# Designing a minibinder for a sigma-70 factor

The target is a bacterial RNA polymerase sigma factor of the sigma-70 family.

Target sequence: MLVRRWTPKMTAHAWRLLGEREPARDAVQESWTQALRGLARLKEDRAFAVWILRIVTRQCAAHIKLRQRDRALAEREAREPRETGAGSRAELAPDQARVREALASLPPAQSAAIALFYLQDMTIAEVAVALDVPAGTVKTRLMHAREKLRAFLEGEIDERS

Starting binder sequence: MSEEVKRLKKYLKILKKYRKKLEKGDINLEEAFKEINKAKGDEDPLFDRIMIQLEINSDNKKRLLKAFKKLEKIVKKAIKEAEKKEQ

Folding the sequences together gives this model.
């Protein structure tokens, strides 16, 4: 019941952070594997929400680091580059999915804060717990993320396509 | 009519409703967000676009009005494309 109810929310969160559907599903599966190993007697929906989305956020960060390492390795060896970024752009829907592209282009800490606060309806305090940072840091991340997102989405009007 | 087209048309109706309220100075964005949340699909990137575009512009009426108009344009285009696939 928890798995069925929360998997869509976790998948949407991971897709926002990773920009690609299949890595997002992998991160969620890995998150459930970790959650089931450490799942204690959680009875509160808000505490569970913060806890599970922290795990998803950490798994997404790991995927981002692997993606960066793979790109750096491919460039250094001058072999057939495997560009996961190209796959990310190919998976994004047309104009209606543009914001997920924008979220994936932000610094990961900023995209995580925006996604938790605006798209998962968390309070500043809940986001601070989920990201393991002070509330002031969350506010600063949101401020910078808002400015970058505004510029990205407004630049859409000035683009040729 | 597909479920996608029904959802898109509902988004457009909600966006037009609250744009008109904004023009009258009588908007409640929390009500708008509740309606949008009820209309969303499971893996719905358009939901993210609507929410983020409105939220990041919510502190300025001129920018918020521009955001509504842009979102309506995006949703109208999506409806046309989805209806073509049904033919």
């Amino acid at each position: 019941m928890l798995v069925r109810r929360w998997t869509p929310k976790m998948t949407a969160h991971a897709w926002r952070l990773l920009g690609e559907r299949e890595p997002a599903r992998d991160a969620v599966q890995e998150s459930w594997t970790q959650a089931l190993r450490g799942l204690a007697r959680l009875k509160e929906d808000r505490a569970f929400a913060v806890w599970i989305l922290r795990i998803v956020t950490r798994q997404c960060a790991a995927h981002i680091k692997l993606r960066q390492r793979d790109r750096a390795l491919a460039e250094r060896e001058a072999r057939e580059p495997r560009e996961t970024g190209a796959g990310s752009r190919a998976e994004l829907a047309p104009d209606q999915a543009r914001v997920r592209e924008a979220l994936a282009s932000l610094p990961p800490a900023q995209s995580a804060a925006i996604a938790l606060f605006y798209l998962q309806d968390m309070t500043i305090a809940e986001v601070a717990v989920a990201l393991d940072v002070p509330a002031g840091t969350v506010k600063t991340r949101l401020m910078h993320a808002r400015e970058k997102l505004r510029a990205f989405l407004e630049g859409e009007i000035d683009e040729r396509s | 009519m597909s479920e996608e087209v029904k959802r898109l048309k509902k988004y457009l109706k909600i966006l037009k409703k609250y744009r008109k309220k904004l023009e009258k100075g009588d908007i409640n964005l929390e009500e708008a967000f509740k309606e949008i949340n009820k209309a969303k699909g499971d893996e719905d990137p358009l939901f993210d676009r609507i929410m983020i575009q409105l939220e990041i512009n919510s502190d300025n009426k001129k920018r918020l009005l521009k955001a509504f108009k842009k979102l309506e344009k995006i949703v109208k285009k999506a409806i046309k494309e989805a209806e073509k696939k049904e033919q």

All structures and binding outcomes here are computed predictions, and none has been measured in an experiment.

## Helix 3 and the loop leading into it

Q: What happens when the starting binder, our first template, takes P45Y and I52W in helix 3?

A: The candidate is far inferior by the score. In the template, P45 rests against target W15 and R100, and I52 against target V99 and L119. With two large aromatic rings in their place, the binder has no reliably predicted position on the target. Crowding is a plausible cause, though either mutation could be responsible.

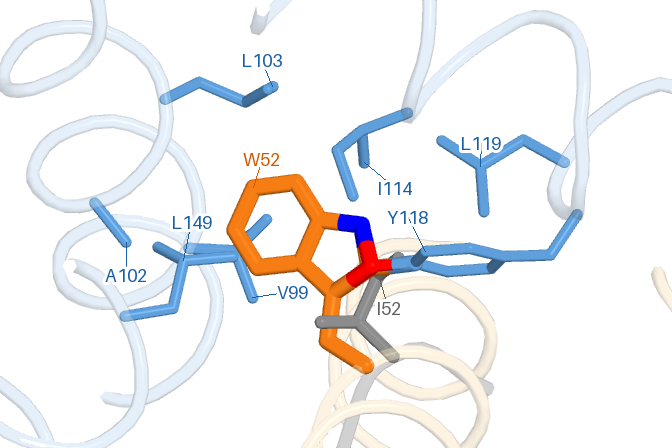
I52W is shown near target V99 and L119, with the old side chain gray, the new one orange and target residues blue. Each close-up shows one of several predicted models, with close polar atoms joined by dashes; the description keeps to bonds found in a majority of the models.

Q: How does the binder fare with E43Y in the loop before helix 3 and R63Y in helix 4?

A: By the score, it is far inferior to the template. Binder E43 touches target T11 and forms a salt bridge with target R21, while binder R63 lies against the like-charged target R150. Tyrosines would remove both the attraction and the possible repulsion. The lost bridge may matter more, but there is no dependable model of this complex to check.

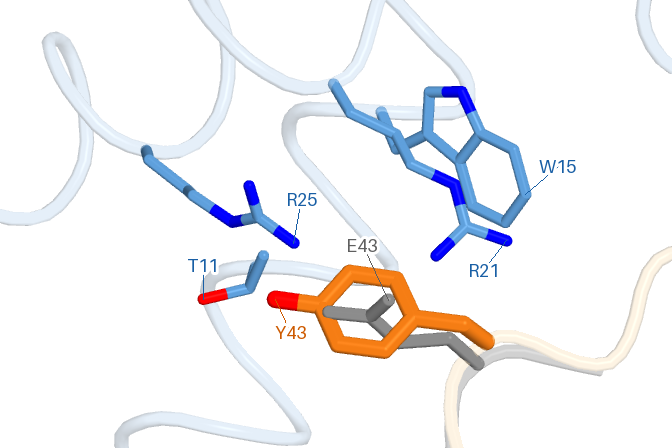
E43Y is shown with target T11, W15, R21 and R25.

Q: What if two acidic residues are replaced together, through E43K and D48S?

A: The result is far inferior by the score. Binder D48, in helix 3, pairs with target R16 and R100 and also touches target L119. Serine cannot supply that negative charge, and lysine at 43 would bring a positive one toward target R21. Either could explain why the prediction finds no convincing arrangement.

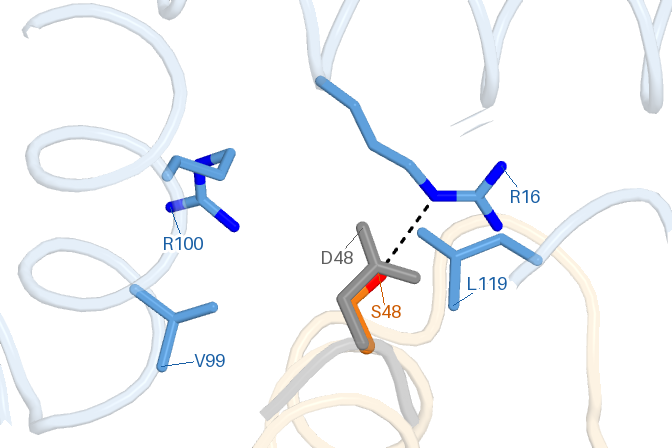
D48S appears among target R16, V99, R100 and L119.

Q: How does E43K do when its partner is E81A, in helix 4?

A: This candidate is also far inferior by the score, and its placement is uncertain. Binder E81 has no consistent contact with the target, so suspicion falls mainly on the charge reversal opposite target R21, although it is not tested alone.

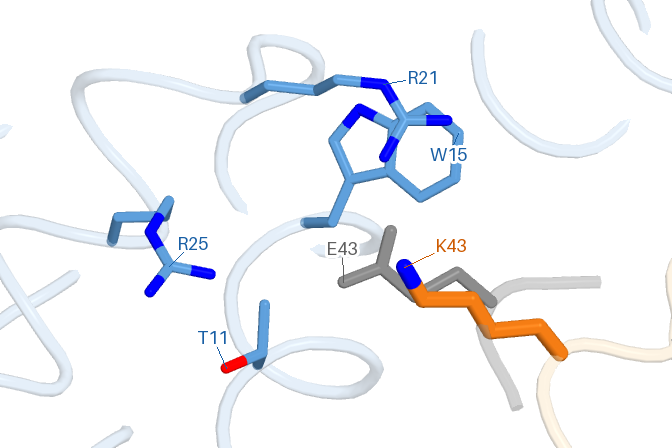
E43K is drawn beside target T11, W15, R21 and R25.

## Helices 3 and 4 and their connecting loop

Q: What comes of M51D in helix 3 with K77R in helix 4?

A: The pair is inferior by the score. Binder R77 makes a salt bridge with target D95, which the lysine only grazed. Binder D51 still meets target L119, but now offers a charge to a hydrophobic side chain. Elsewhere, packing is lost between binder D48 and target R16, and between binder I74 and target D95. The new bridge apparently cannot pay for these changes.

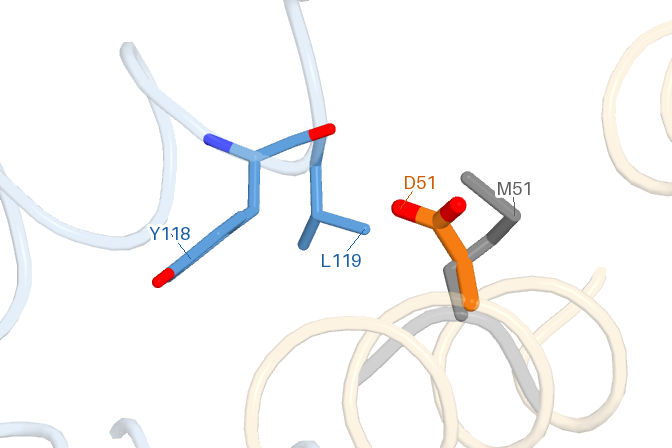
M51D is shown next to target Y118 and L119.

Q: Where do R49H, K77Y and A78F leave the binder?

A: They leave it far inferior by the score, with no trustworthy docked structure. In the template, R49 hydrogen-bonds to the backbone of target D95, lies against target V99 and pairs with target E156. Binder K77 and A78 only brush target D95 and Q96, respectively. Histidine may lack the reach for the old contacts, or the new rings on helix 4 may crowd the edge.

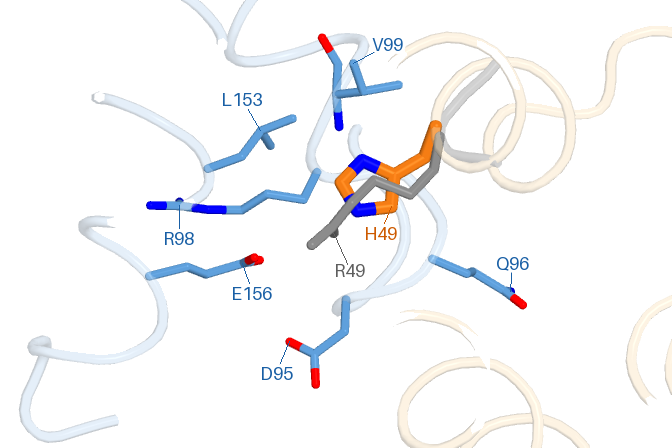
R49H, laid onto the template's pose, is shown with target D95, V99 and E156.

Q: What is the effect of P45D, L46T and R49I, all in helix 3?

A: The score rates this candidate far inferior. It replaces the proline lying on target W15, a leucine skimming target Q96 and the arginine reaching target D95 and E156. Aspartate is a poor substitute for proline against an aromatic ring, and isoleucine's side chain cannot hydrogen-bond. Without a settled model of the complex, these remain possible reasons only.

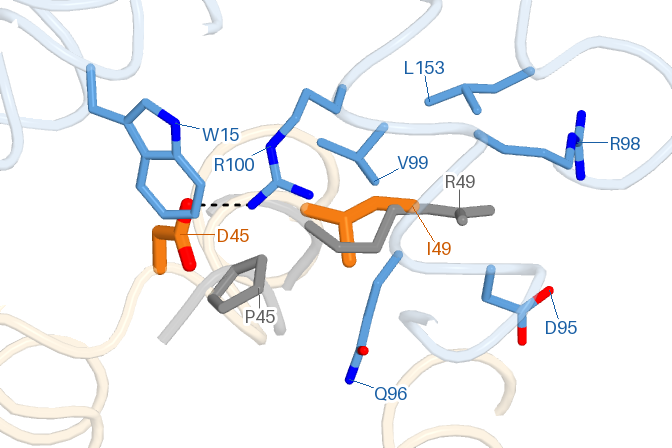
P45D and R49I appear with target W15, D95, V99 and R100.

Q: What follows from E4D in helix 1 and D59S in the loop after helix 3?

A: The candidate proves far inferior by the score. Binder position 4 makes no lasting target contact with either side chain. Binder D59 has only a glancing contact with target R146 and R150, which serine loses. An acid near two arginines may be useful, but the contacts do not explain so large a drop.

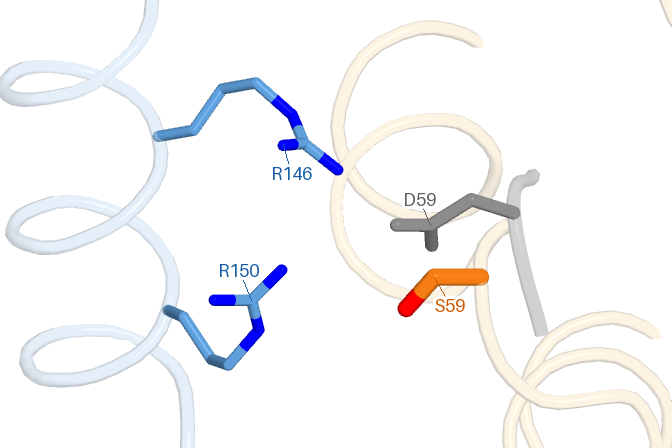
D59S is shown with target R146 and R150.

## The face formed by helices 2, 3 and 4

Q: How does N37H in helix 2 work out alongside R49Y and I56V in helix 3?

A: This combination is superior by the score, and all three mutations enter the template. Where N37 had no regular partner, binder H37 hydrogen-bonds to the backbone of target Y118 and lies against target L119 and D121. Binder Y49 gives up the arginine's salt bridge and hydrogen bond but covers target D95 and V99. Binder V56 keeps the isoleucine's contacts with target L149 and R150.

Elsewhere, binder F33 reaches target Y118, D42 pairs with target K9 and E43 meets target P8, while P45 leaves target R100. A broader interface may explain the gain, though no single mutation can take the credit.

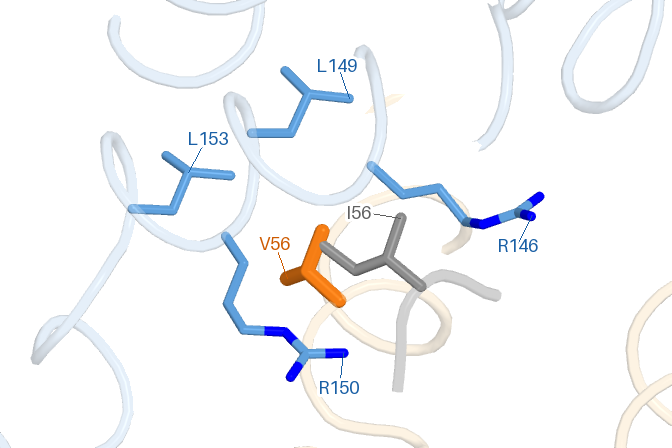
I56V is drawn among target R146, L149, R150 and L153.

Q: What do K40A and I52F do to this template?

A: They make it far inferior by the score, and its docking becomes uncertain. Binder K40, in a loop, hardly reaches target L119, whereas I52 now sits against target V99 and L149. Both candidates with an aromatic ring at 52 fare badly, which suggests limited room there, although each carries a second mutation.

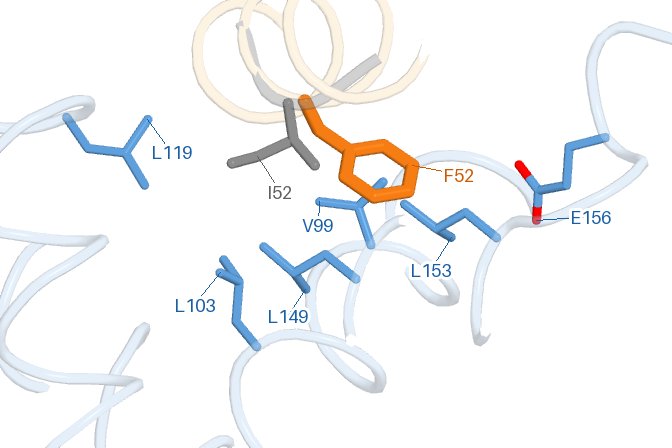
I52F, overlaid on the template's pose, is shown with target V99, L103, L119 and L149.

Q: How does a candidate with D48L and K73M compare?

A: By the score it is far inferior. Binder L48 loses the salt bridges to target R16 and R100 and settles against target L103, I114, Y118 and L119 as the binder shifts. Some contacts form, including a bridge from binder E43 to target R16, but F33 leaves target Y118 and H37 leaves target L119. Binder position 73, in helix 4, loses only a faint contact with target S161. The new hydrophobic packing seems a poor trade for the charge pairing.

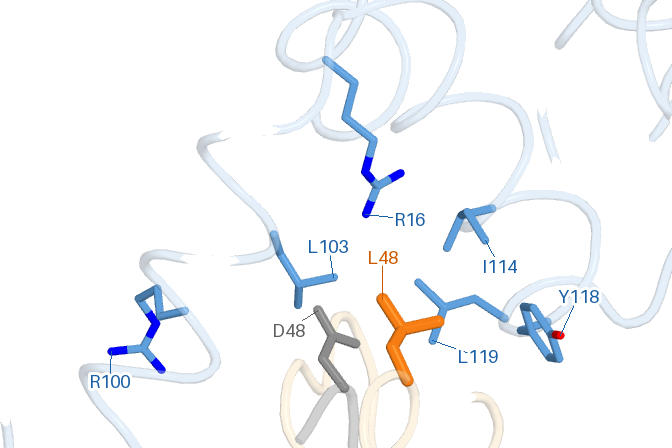
D48L appears with target R16, R100, L103, I114, Y118 and L119.

Q: What about two isoleucines, E43I and A67I?

A: This candidate comes out far inferior by the score and cannot be placed with confidence. Binder E43 touches target P8 and T11 and pairs with target R21, while A67, in helix 4, lies against target I157. Extra bulk at 67 may contribute, but every replacement of E43 has accompanied a large drop, pointing to a need for its charge.

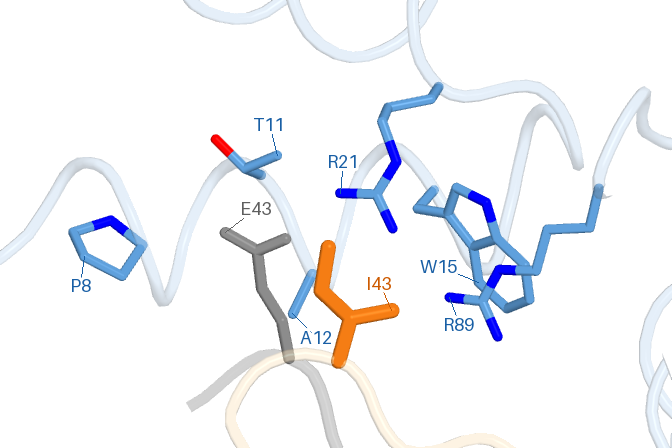
E43I is shown near target P8, T11, W15 and R21.

Q: How does the binder respond to K66W and A67W in helix 4?

A: It becomes far inferior by the score. Both original residues touch target I157, and binder K66 also forms a salt bridge with target D158. Adjacent tryptophans remove that charge and may be too bulky for the site, but no firm prediction of the complex emerges to tell these causes apart.

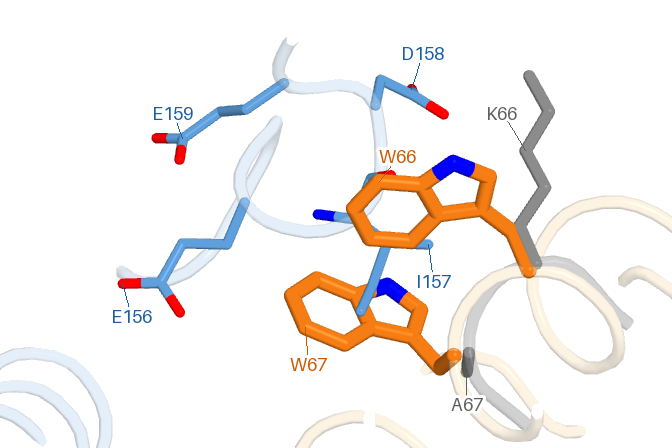
K66W and A67W, placed on the template's pose, are shown with target E156, I157, D158 and E159.

Q: What results from Q53L and E55M in helix 3?

A: The candidate is superior by the score and becomes the template. Binder L53 sits against target E156 and I157, which glutamine only skimmed. Binder M55 stays on target Y118 and R146, though it gives up glutamate's hydrogen bond to the first and salt bridge to the second.

Meanwhile, binder Y49 gains packing and a hydrogen bond with target E156, H37 reaches target Q120, and A67 loses target I157. Both new side chains favor helices and can cover the nonpolar parts of charged residues, which may account for the gain. Their separate contributions are unknown.

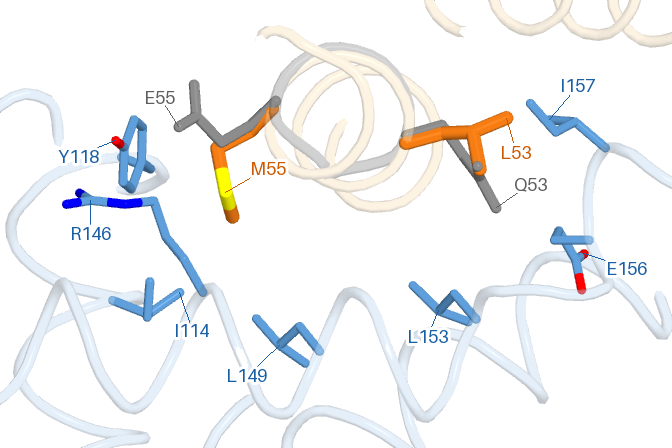
Q53L and E55M are drawn with target Y118, R146, L153, E156 and I157.

## The interface rim and the scaffold behind it

Q: How do N28D, in the loop before helix 2, and L64T, in helix 4, affect the binder?

A: The candidate is about level with the template by the score, so neither mutation is kept. Neither position engages the target consistently before or after, which fits the lack of change.

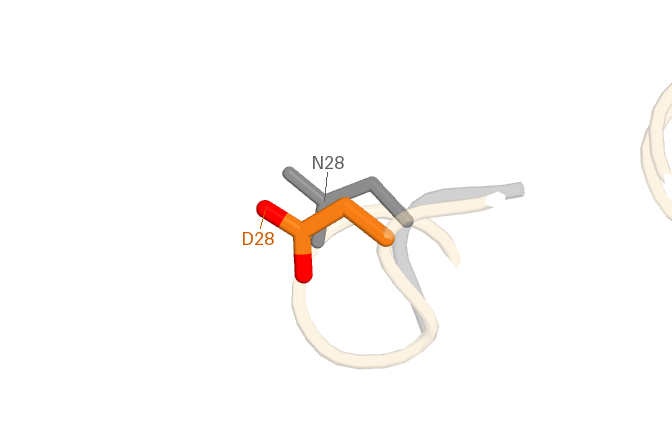
N28D is shown with no target residue close enough to draw.

Q: What happens with K10R and Y18H in helix 1, plus L54G in helix 3?

A: The score is essentially unchanged, and the template stays. None of these positions holds a stable target contact, although binder E43 loses its packing against target P8. Glycine usually destabilizes a helix, so an even result at the interface need not mean an equally stable fold.

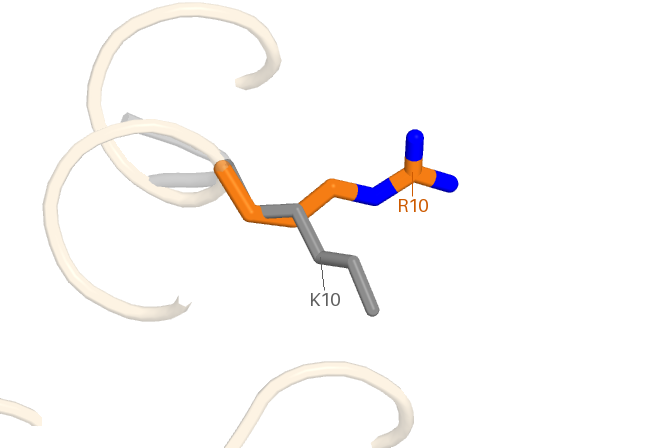
K10R appears without any target residue nearby.

Q: What does L64T give when combined with I74V, also in helix 4?

A: It gives a comparable design by the score, which is not carried forward. Binder T64 remains out of steady contact, and the shorter V74 only grazes target D95, where isoleucine rested. Binder K70 also loses its salt bridge, hydrogen bond and packing with target E156. The contacts do not explain why these losses cost so little.

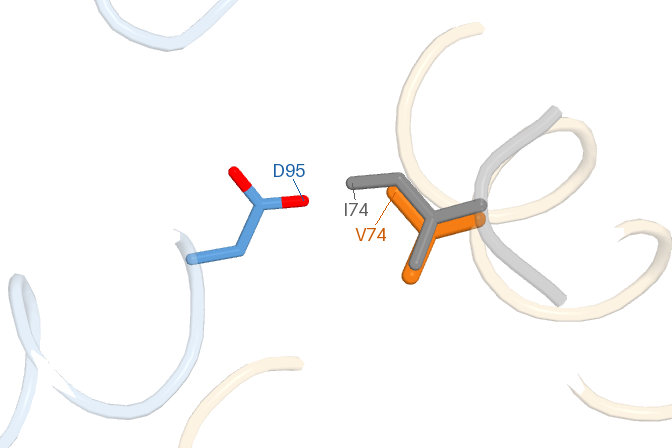
I74V is shown beside target D95.

Q: How do the loop mutations I27L and N28D fare together with L64T?

A: They are roughly on a par with the template by the score, and the template is retained. All three positions lack a regular target partner in either form, which probably explains their tolerance.

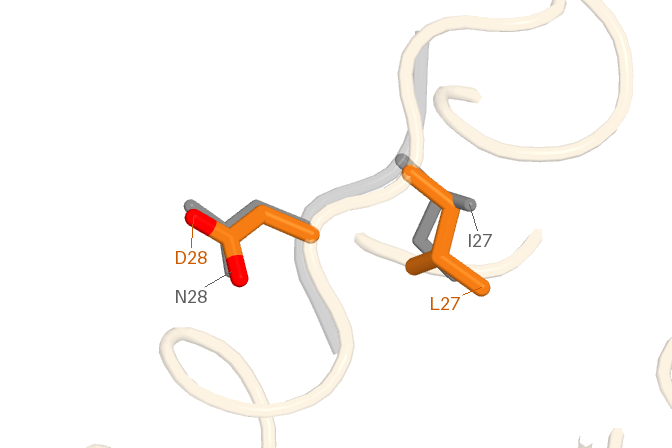
I27L and N28D are shown with no target residue in range.

## What this target asks of a binder

The best design carries N37H, R49Y, Q53L, E55M and I56V. It is far superior to the start by the score, and its interface is predicted with confidence.

Final binder sequence: MSEEVKRLKKYLKILKKYRKKLEKGDINLEEAFKEIHKAKGDEDPLFDYIMILLMVNSDNKKRLLKAFKKLEKIVKKAIKEAEKKEQ

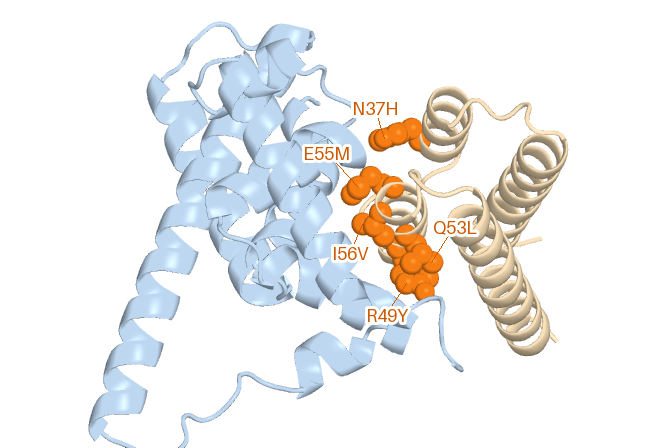
The whole final complex has the target in pale blue, the binder in pale orange and the side chains that differ from the start as orange spheres.

The predictions favor acidic side chains facing the target's basic patch: binder E43 opposite target R21 and D48 between target R16 and R100, supported by D42 at target K9. Along helix 3, they favor nonpolar residues of modest size: P45 on target W15, M51 and I52 around target L119 and V99, L53 on target I157, M55 on target Y118, and V56 on target L149.

Beside this core, the favored design uses rings that both pack and hydrogen-bond, with binder H37 at target Y118 through D121 and Y49 at target V99 and E156. These preferences are inferred from mutations made in groups.

The predictions argue against removing the acids at binder positions 43 and 48, putting aspartate at 45 or 51, and introducing large aromatic rings at 45, 52, 66 or 67.